# Mutating a helical minibinder against an ABC-type polar-amino-acid transporter

Target sequence: MTHTTPADTVAHTTDETQGFGAKAYLGDVLIAVEGLRKSFGELEVLKGINLTVAKGEVVTLIGASGSGKSTLLRCLNLLEEPDEGNVWFQGNNLTDSRCDVNALRQHIGMVFQGFNLFNNMDVLANCTLAPVLLKKASNDEAEALAMKHLTSVGLADFAHADVSRLSGGQKQRVAIARALCMDPEIMLFDEPTSALDPEIVGEVLDVMKSLAHDGMTMMVVTHEMDFARTVSDRVVFMDQGVICEEGSPEQIFGNPTHARTREFLARYLEA

Starting binder: MKKKMTLLERLKAFDKLQDKEDEYKDNDEIKKLMKKLFKLIAKYILTPEPMSEDEFEEKVDEQFDELEEAVEEYEEQ

Here is the predicted structure of the unmutated complex.
Amino acid sequence: MTHTTPADTVAHTTDETQGFGAKAYLGDVLIAVEGLRKSFGELEVLKGINLTVAKGEVVTLIGASGSGKSTLLRCLNLLEEPDEGNVWFQGNNLTDSRCDVNALRQHIGMVFQGFNLFNNMDVLANCTLAPVLLKKASNDEAEALAMKHLTSVGLADFAHADVSRLSGGQKQRVAIARALCMDPEIMLFDEPTSALDPEIVGEVLDVMKSLAHDGMTMMVVTHEMDFARTVSDRVVFMDQGVICEEGSPEQIFGNPTHARTREFLARYLEA
Amino acid sequence: MKKKMTLLERLKAFDKLQDKEDEYKDNDEIKKLMKKLFKLIAKYILTPEPMSEDEFEEKVDEQFDELEEAVEEYEEQ
Repeated sequence: MTHTTPADTVAHTTDETQGFGAKAYLGDVLIAVEGLRKSFGELEVLKGINLTVAKGEVVTLIGASGSGKSTLLRCLNLLEEPDEGNVWFQGNNLTDSRCDVNALRQHIGMVFQGFNLFNNMDVLANCTLAPVLLKKASNDEAEALAMKHLTSVGLADFAHADVSRLSGGQKQRVAIARALCMDPEIMLFDEPTSALDPEIVGEVLDVMKSLAHDGMTMMVVTHEMDFARTVSDRVVFMDQGVICEEGSPEQIFGNPTHARTREFLARYLEA
Repeated sequence: MKKKMTLLERLKAFDKLQDKEDEYKDNDEIKKLMKKLFKLIAKYILTPEPMSEDEFEEKVDEQFDELEEAVEEYEEQ
């Protein structure tokens, strides 16, 4: 298959001073977000977001409830359609009406707070469905890949189990394995542990840490500050629809410079 | 009128129809219906949260029945 459209889409200049995220013009920019705005009725949730994500980078979004973190994440695969701005994935403008969004979504894995597993299928079928139906793999290839990923998340023995009988932690690990079966270029995590009991949060976080260690590009919305501090390459603090500050975990958690960042971290860490 | 199929059974039946896509290359209606159903399935499988499983199944039922009917009419020629 040929993908000549990305080259034509980037026919505008590619110098370091233009295009999506010129500062990230290292040849490895995977996602670029330019001037992104989104409203729901009269409520403006995203107020002009600019952000880039490099291949292999682990970026964590933090901020108060209602700051726009999940909306931003969902705009990256057009689950939420922005009102203004552009989302670029590997040089393809996902916000262009001519873009085949589903073809590009195959490279973007997404894990939600809700597990969103198919209850009418066992664990293995949940993992093999997308590769088979989207013609990425034969049945035999998809099953082998699914068993590989289920093993890596510690669930090989549950391949034929009814998903309705799994714990929340097990369901989320299945969701991660399912996403991995499409061999994604990036994994998006939207509060993946928020609905889990504290006792089992670690099971999911350990899988995510392993993915990060293996070089997976990741963008994570989470309130797990220890994960943000120890695993992320970059932490982005959002408040009221804007990015207030971003930097290394050491800078954000150790010496935040924006007043709203300091307020959030002080309030969040009070205990 | 027709037997009820589970969601998985409908998805598998659609997969088999896709394997036979070349048999329908001269029928614009079948190609349109296959593309429409494929887009629905791909969207839900890749981003499942916005649509409940019940809503997804209902839409698949409607679109698969329409596709199946068009295929049956074509094959009767």

The site on this transporter has a hydrophobic patch (F118, M121, L129, A130, L133, L134), with K135 at one edge and a more polar region around R74, N77, N102 and R105. The binder, a 77-residue, three-helix design, covers the patch mainly with its first two helices, while the loop after helix 2 reaches target R74, L79 and F112. All structures and binding outcomes here are computational estimates, and none has been measured.

## T47N/E53Q

Predicted affinity for T47N/E53Q improves over the starting design. In the binder's loop, T47 only grazes the target, whereas N47 hydrogen-bonds to target N77 and packs against L79. On helix 3, Q53 keeps contact with target F118 and the N119 backbone while shedding a negative charge. Binder E49 also loses its close approach to the like-charged target D190. Any of these could help, and both mutations are kept.

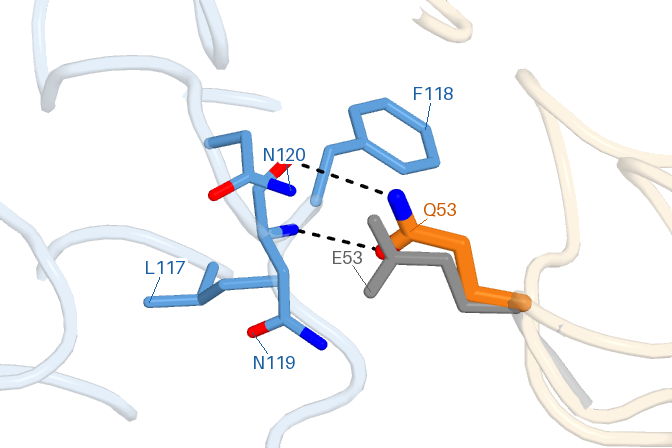
E53Q beside target L117, F118, N119 and N120, with the old side chain gray, the new one orange and target residues blue. Each close-up shows one of several predicted models, with close polar atoms joined by dashes; the text follows the consensus of the predictions, so the two can differ.

## L8F/P48L

With L8F/P48L, modelled binding deteriorates sharply versus the best design so far. Helix 1's L8 had rested on target M121, and the loop's P48 on N116 and F118. The mutant has no reliable pose, so extra bulk at either site is only a possible cause.

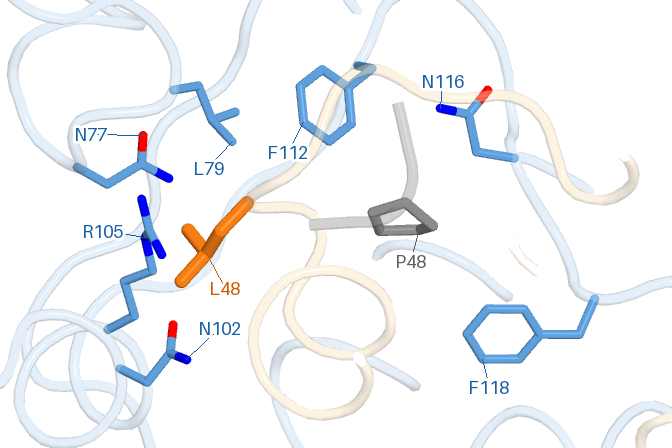
P48L, overlaid on the earlier design's pose, near target F112, N116 and F118.

## D19G/L46F/E49Y

The computed verdict on D19G/L46F/E49Y is weaker binding, again without a dependable pose. The mutations remove the charges behind two salt bridges, binder D19 to target K135 and binder E49 to target R74. They also enlarge L46, which sits against target R105, Q106, L134 and M182. Their effects cannot be separated.

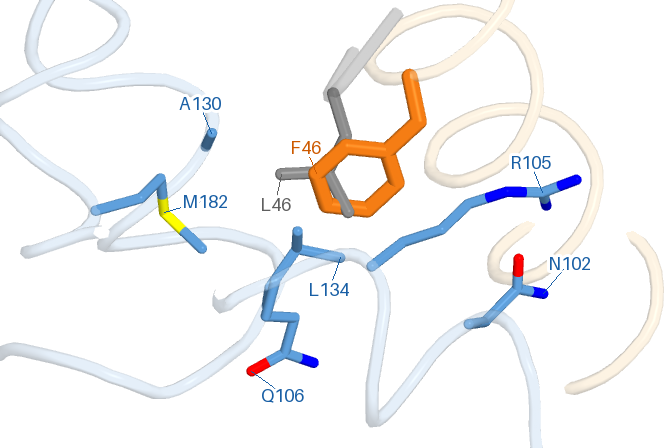
L46F among target R105, Q106, L134 and M182.

## L46F/E49D

Predicted affinity for L46F/E49D is reduced. On helix 2, F46 keeps most of the leucine's partners but loses target M182. D49 retains the charge, yet gives up both the salt bridge to target R74 and the packing on F112. Aspartate is one methylene shorter than glutamate, so reach may matter as well as charge.

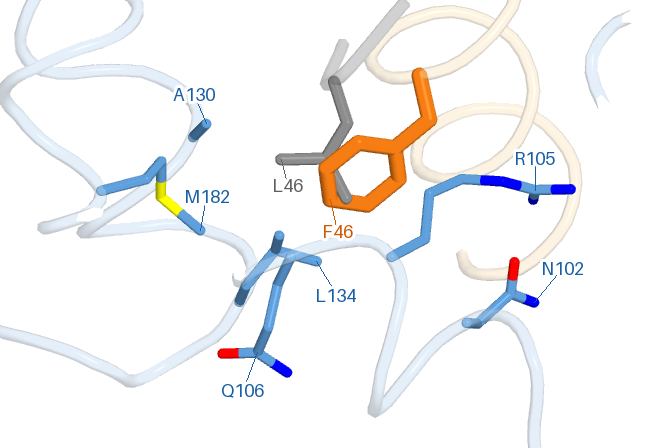
L46F with target N102, R105, Q106 and L134.

## Q18L/N47V/P48H

With Q18L/N47V/P48H, modelled binding holds steady. On helix 1, L18 largely lets go of target K135. V47 trades target N77 and L79 for R105, while H48 keeps the backbone hydrogen bond to N116 and adds one to R178. Gains and losses may cancel, and the mutations are not retained.

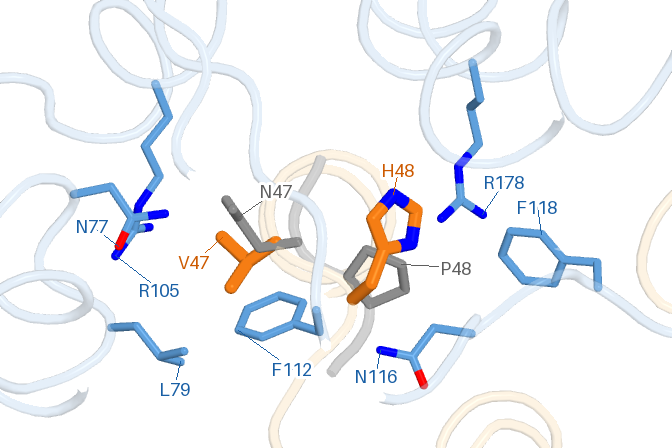
P48H and N47V near target N77, R105, N116 and R178.

## K43D/I45F

The computed verdict on K43D/I45F is stronger binding. Both positions lie on helix 2. K43 only brushes target N102 and R105, whereas D43 hydrogen-bonds to N102 and removes a positive charge near the arginine. F45 keeps target F118, A130 and L133 and exchanges L134 for L129, its ring plausibly filling the patch better. The pair is carried forward, even though binder N47 loses its hydrogen bond to target N77.

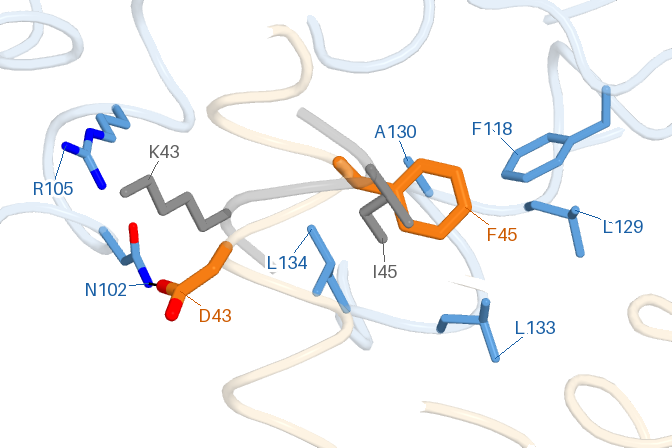
I45F and K43D with target N102, R105, F118, L129 and L133.

## Y44E/F56Y

Predicted affinity for Y44E/F56Y falls steeply, and no trustworthy pose emerges. Binder Y44 on helix 2 and F56 on helix 3 had both packed against target F118. Swapping one ring for a carboxylate and adding a hydroxyl to the other probably makes a poorer setting for that phenylalanine.

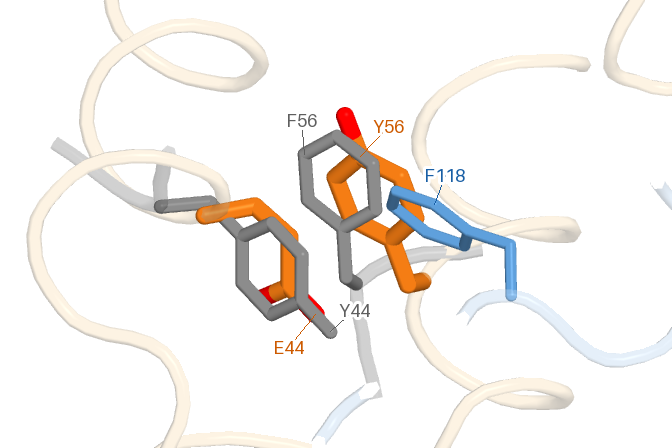
Y44E and F56Y around target F118.

## N47M/E49I

With N47M/E49I, modelled binding deteriorates. M47 touches target L79 and R105 just as the asparagine does. I49 loses target R74 and F112 and merely skims L79. The missing salt bridge is the likelier cause, as a hydrocarbon cannot pair with arginine's charge.

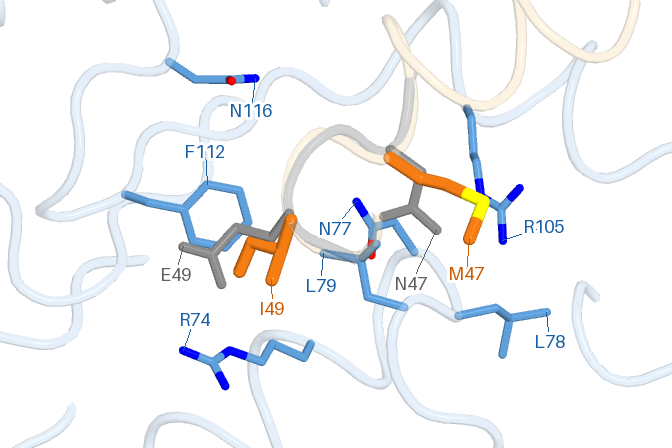
N47M and E49I near target R74, L79, R105 and F112.

## L7V/E49W

The computed verdict on L7V/E49W is much weaker binding. L7 on helix 1 reaches target F118 and M121, but the shorter valine holds neither. W49 lies against target R74 and F112 without the salt bridge. New contacts elsewhere, including a salt bridge from binder D43 to target R105, apparently do not compensate.

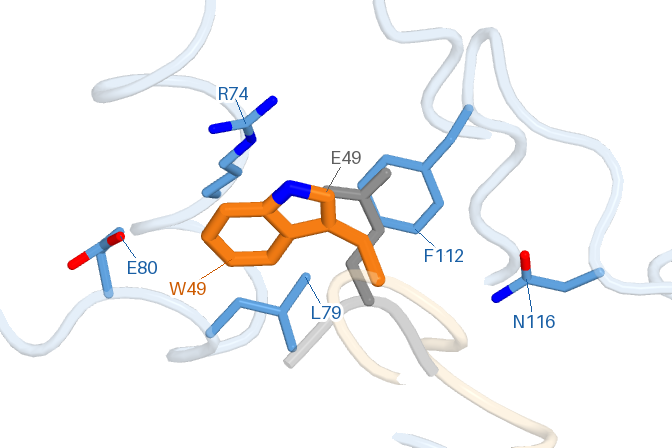
E49W beside target R74 and F112.

## L11V/P50M

Predicted affinity for L11V/P50M drops heavily. On helix 1, V11 keeps target L133 and even adds L129, while in the loop M50 loses the proline's contact with L79. Binder L8 also leaves target L129, and binder L46 leaves N102 and Q106. The interface may have shifted, but these contacts do not fully explain so large a drop.

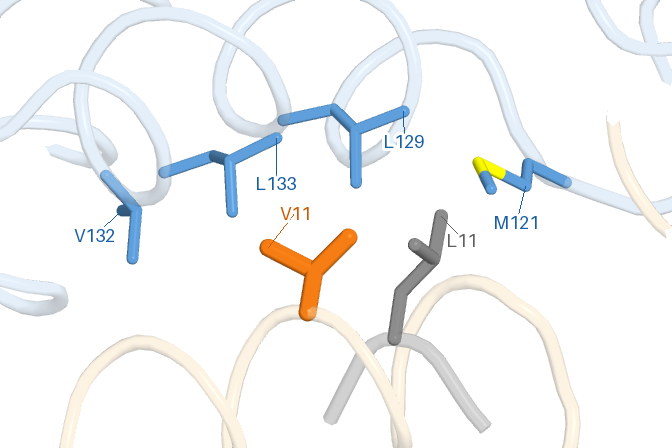
L11V facing target M121, L129, V132 and L133.

## N47D/Q53L

With N47D/Q53L, modelled binding deteriorates severely, leaving no credible pose to inspect. Binder N47 had packed on target L79 and R105, and Q53 on F118. A carboxylate next to L79 may be costly to desolvate, and leucine at 53 cannot make side-chain hydrogen bonds, but both explanations are conjecture.

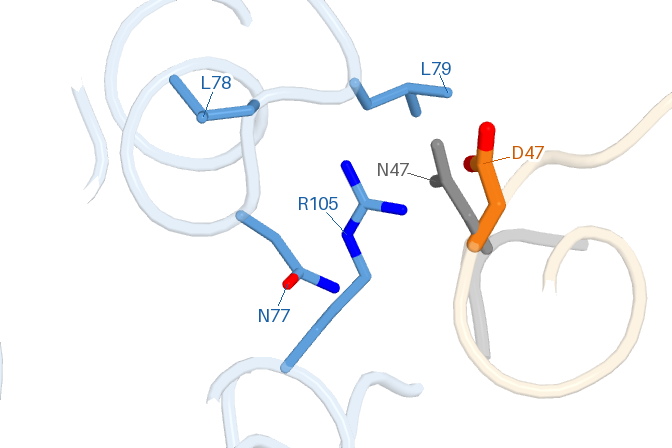
N47D near target N77, L78, L79 and R105.

## D15N/P50S

The computed verdict on D15N/P50S is much stronger binding. On helix 1, N15 gives up the salt bridge to target K135 and only lightly touches V132, L133 and N139. S50 keeps little of the contact with L79. Elsewhere, binder Q18 gains a hydrogen bond to the target L133 backbone, and binder P48 regains packing on N116.

These changes hardly account for the size of the gain. A neutral amide may sit more easily beside the hydrophobic patch, or serine may let the loop relax. Both mutations are kept.

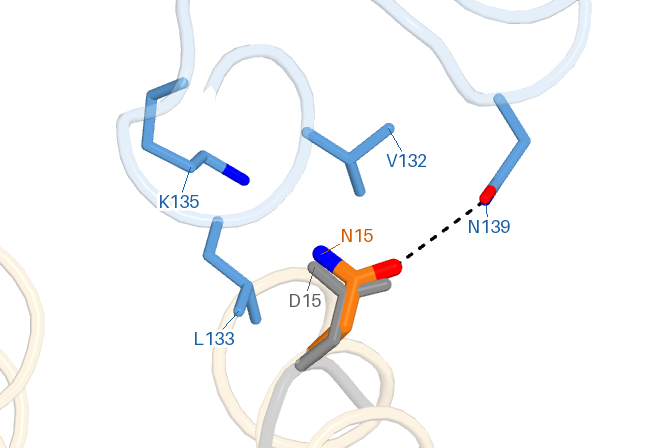
D15N with target V132, L133, K135 and N139.

## L46H/Q53F

Predicted affinity for L46H/Q53F is greatly reduced. H46 hydrogen-bonds to target R105 and the N77 backbone, but abandons N102, Q106 and L134. F53 stays on target F118 but lacks the glutamine's hydrogen bond to the L117 backbone. Binder D43 also loses its bond to target N102. The histidine's new polar contacts seem a poor exchange for all this.

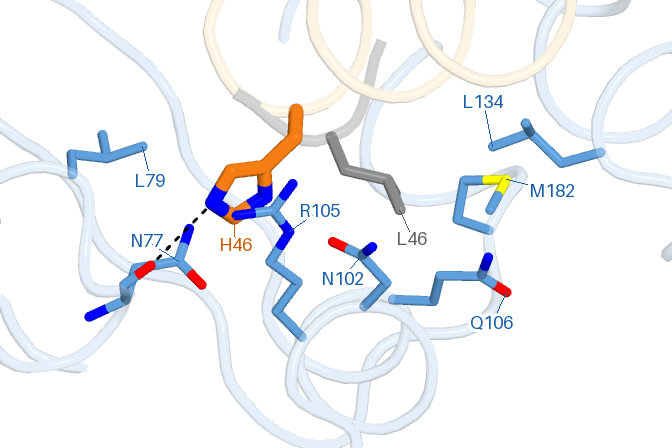
L46H among target N77, R105, Q106 and L134.

## L11F/D19N/F38Y

With L11F/D19N/F38Y, modelled binding improves. Where L11 touches only target L133, F11 spans M121, L129 and L133. On helix 2, Y38 keeps the packing on target L134 and adds a hydrogen bond to its backbone, presumably through the new hydroxyl. Position 19 makes no lasting contact before or after. All three are carried forward.

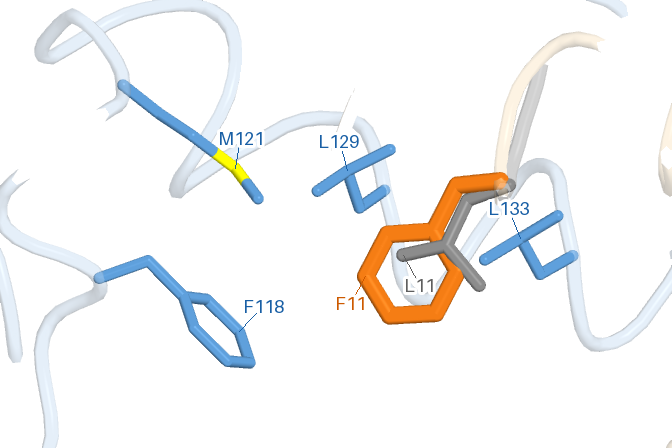
L11F facing target F118, M121, L129 and L133.

## F11L/I41V

The computed verdict on F11L/I41V is essentially unchanged binding. L11 retreats to target L133 alone, and V41 on helix 2 touches L133 as the isoleucine does. Binder N47 regains its hydrogen bond to target N77, while binder N15 loses one to N139. The ring at 11 thus looks dispensable here, which cautions against crediting it with the preceding gain. The best design so far keeps F11 and I41.

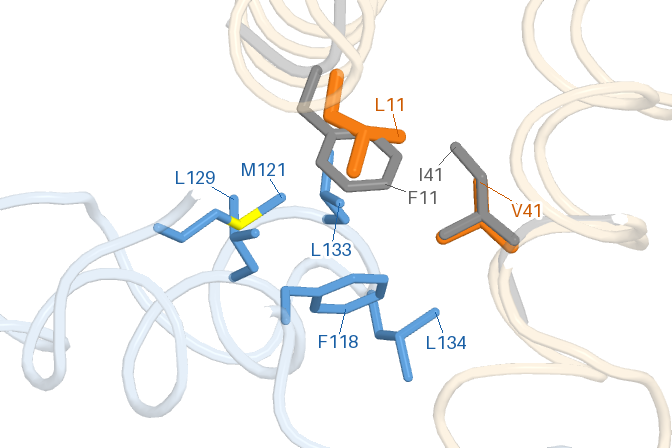
F11L and I41V near target M121, L129, L133 and L134.

## K12R/K16R

Predicted affinity for K12R/K16R is about the same. Neither helix 1 position engages the target consistently, as lysine or as arginine, and the charge is conserved. The lysines stay.

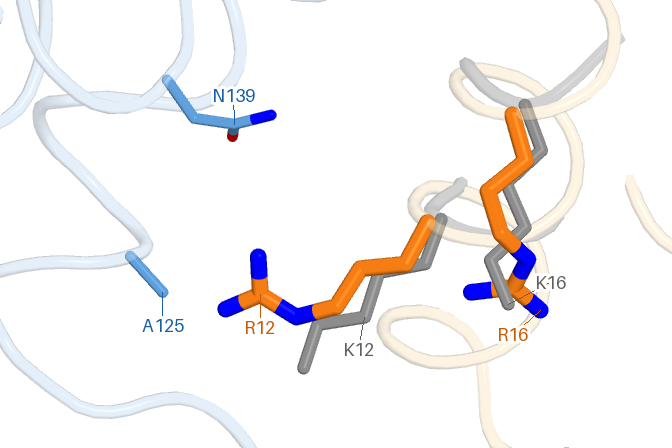
K12R and K16R with target A125 and N139.

## What the target wants

The best design overall carries L11F/D15N/D19N/F38Y/K43D/I45F/T47N/P50S/E53Q. It has a confidently modelled interface and is predicted to bind far better than the start.

Final binder: MKKKMTLLERFKAFNKLQNKEDEYKDNDEIKKLMKKLYKLIADYFLNPESMSQDEFEEKVDEQFDELEEAVEEYEEQ

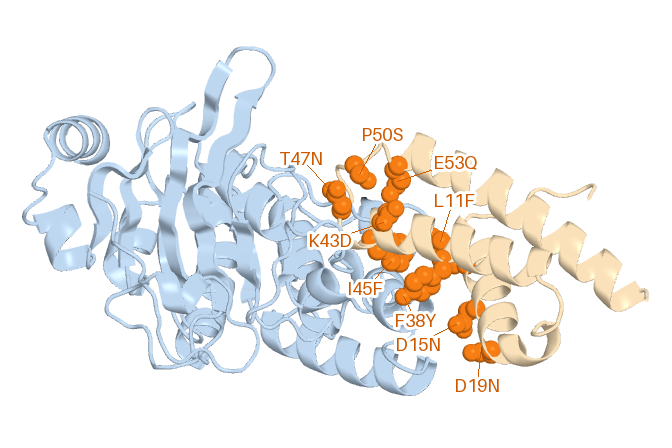
The final complex, with the target pale blue, the binder pale orange and side chains that differ from the start as orange spheres.

The predictions favor broad hydrophobic coverage of target F118, M121, L129 and L133. Binder L7, L8, I41 and F45 supply it, along with phenylalanine or leucine at 11, while aromatic Y44 and F56 flank F118. Leucine is preferred at binder 46, against target R105, Q106 and L134. Binder 49 appears to need a long acidic side chain that reaches target R74, since every mutant replacing E49 is predicted to bind less well.

Around that core, the models favor polar groups with hydrogen-bond partners: binder N15 with target N139, D43 with N102, and Q18, Y38 and Q53 with the target backbone. Target K135 ends up paired with binder E21, and the loop does best with N47, P48 and S50.

The predictions argue against valine at binder 7 or 11, rings at 46, aspartate at 47, methionine at 50, hydrophobic residues at 53 and added polarity at 44 and 56. Every mutation was tested alongside others, so these preferences are inferred from combinations.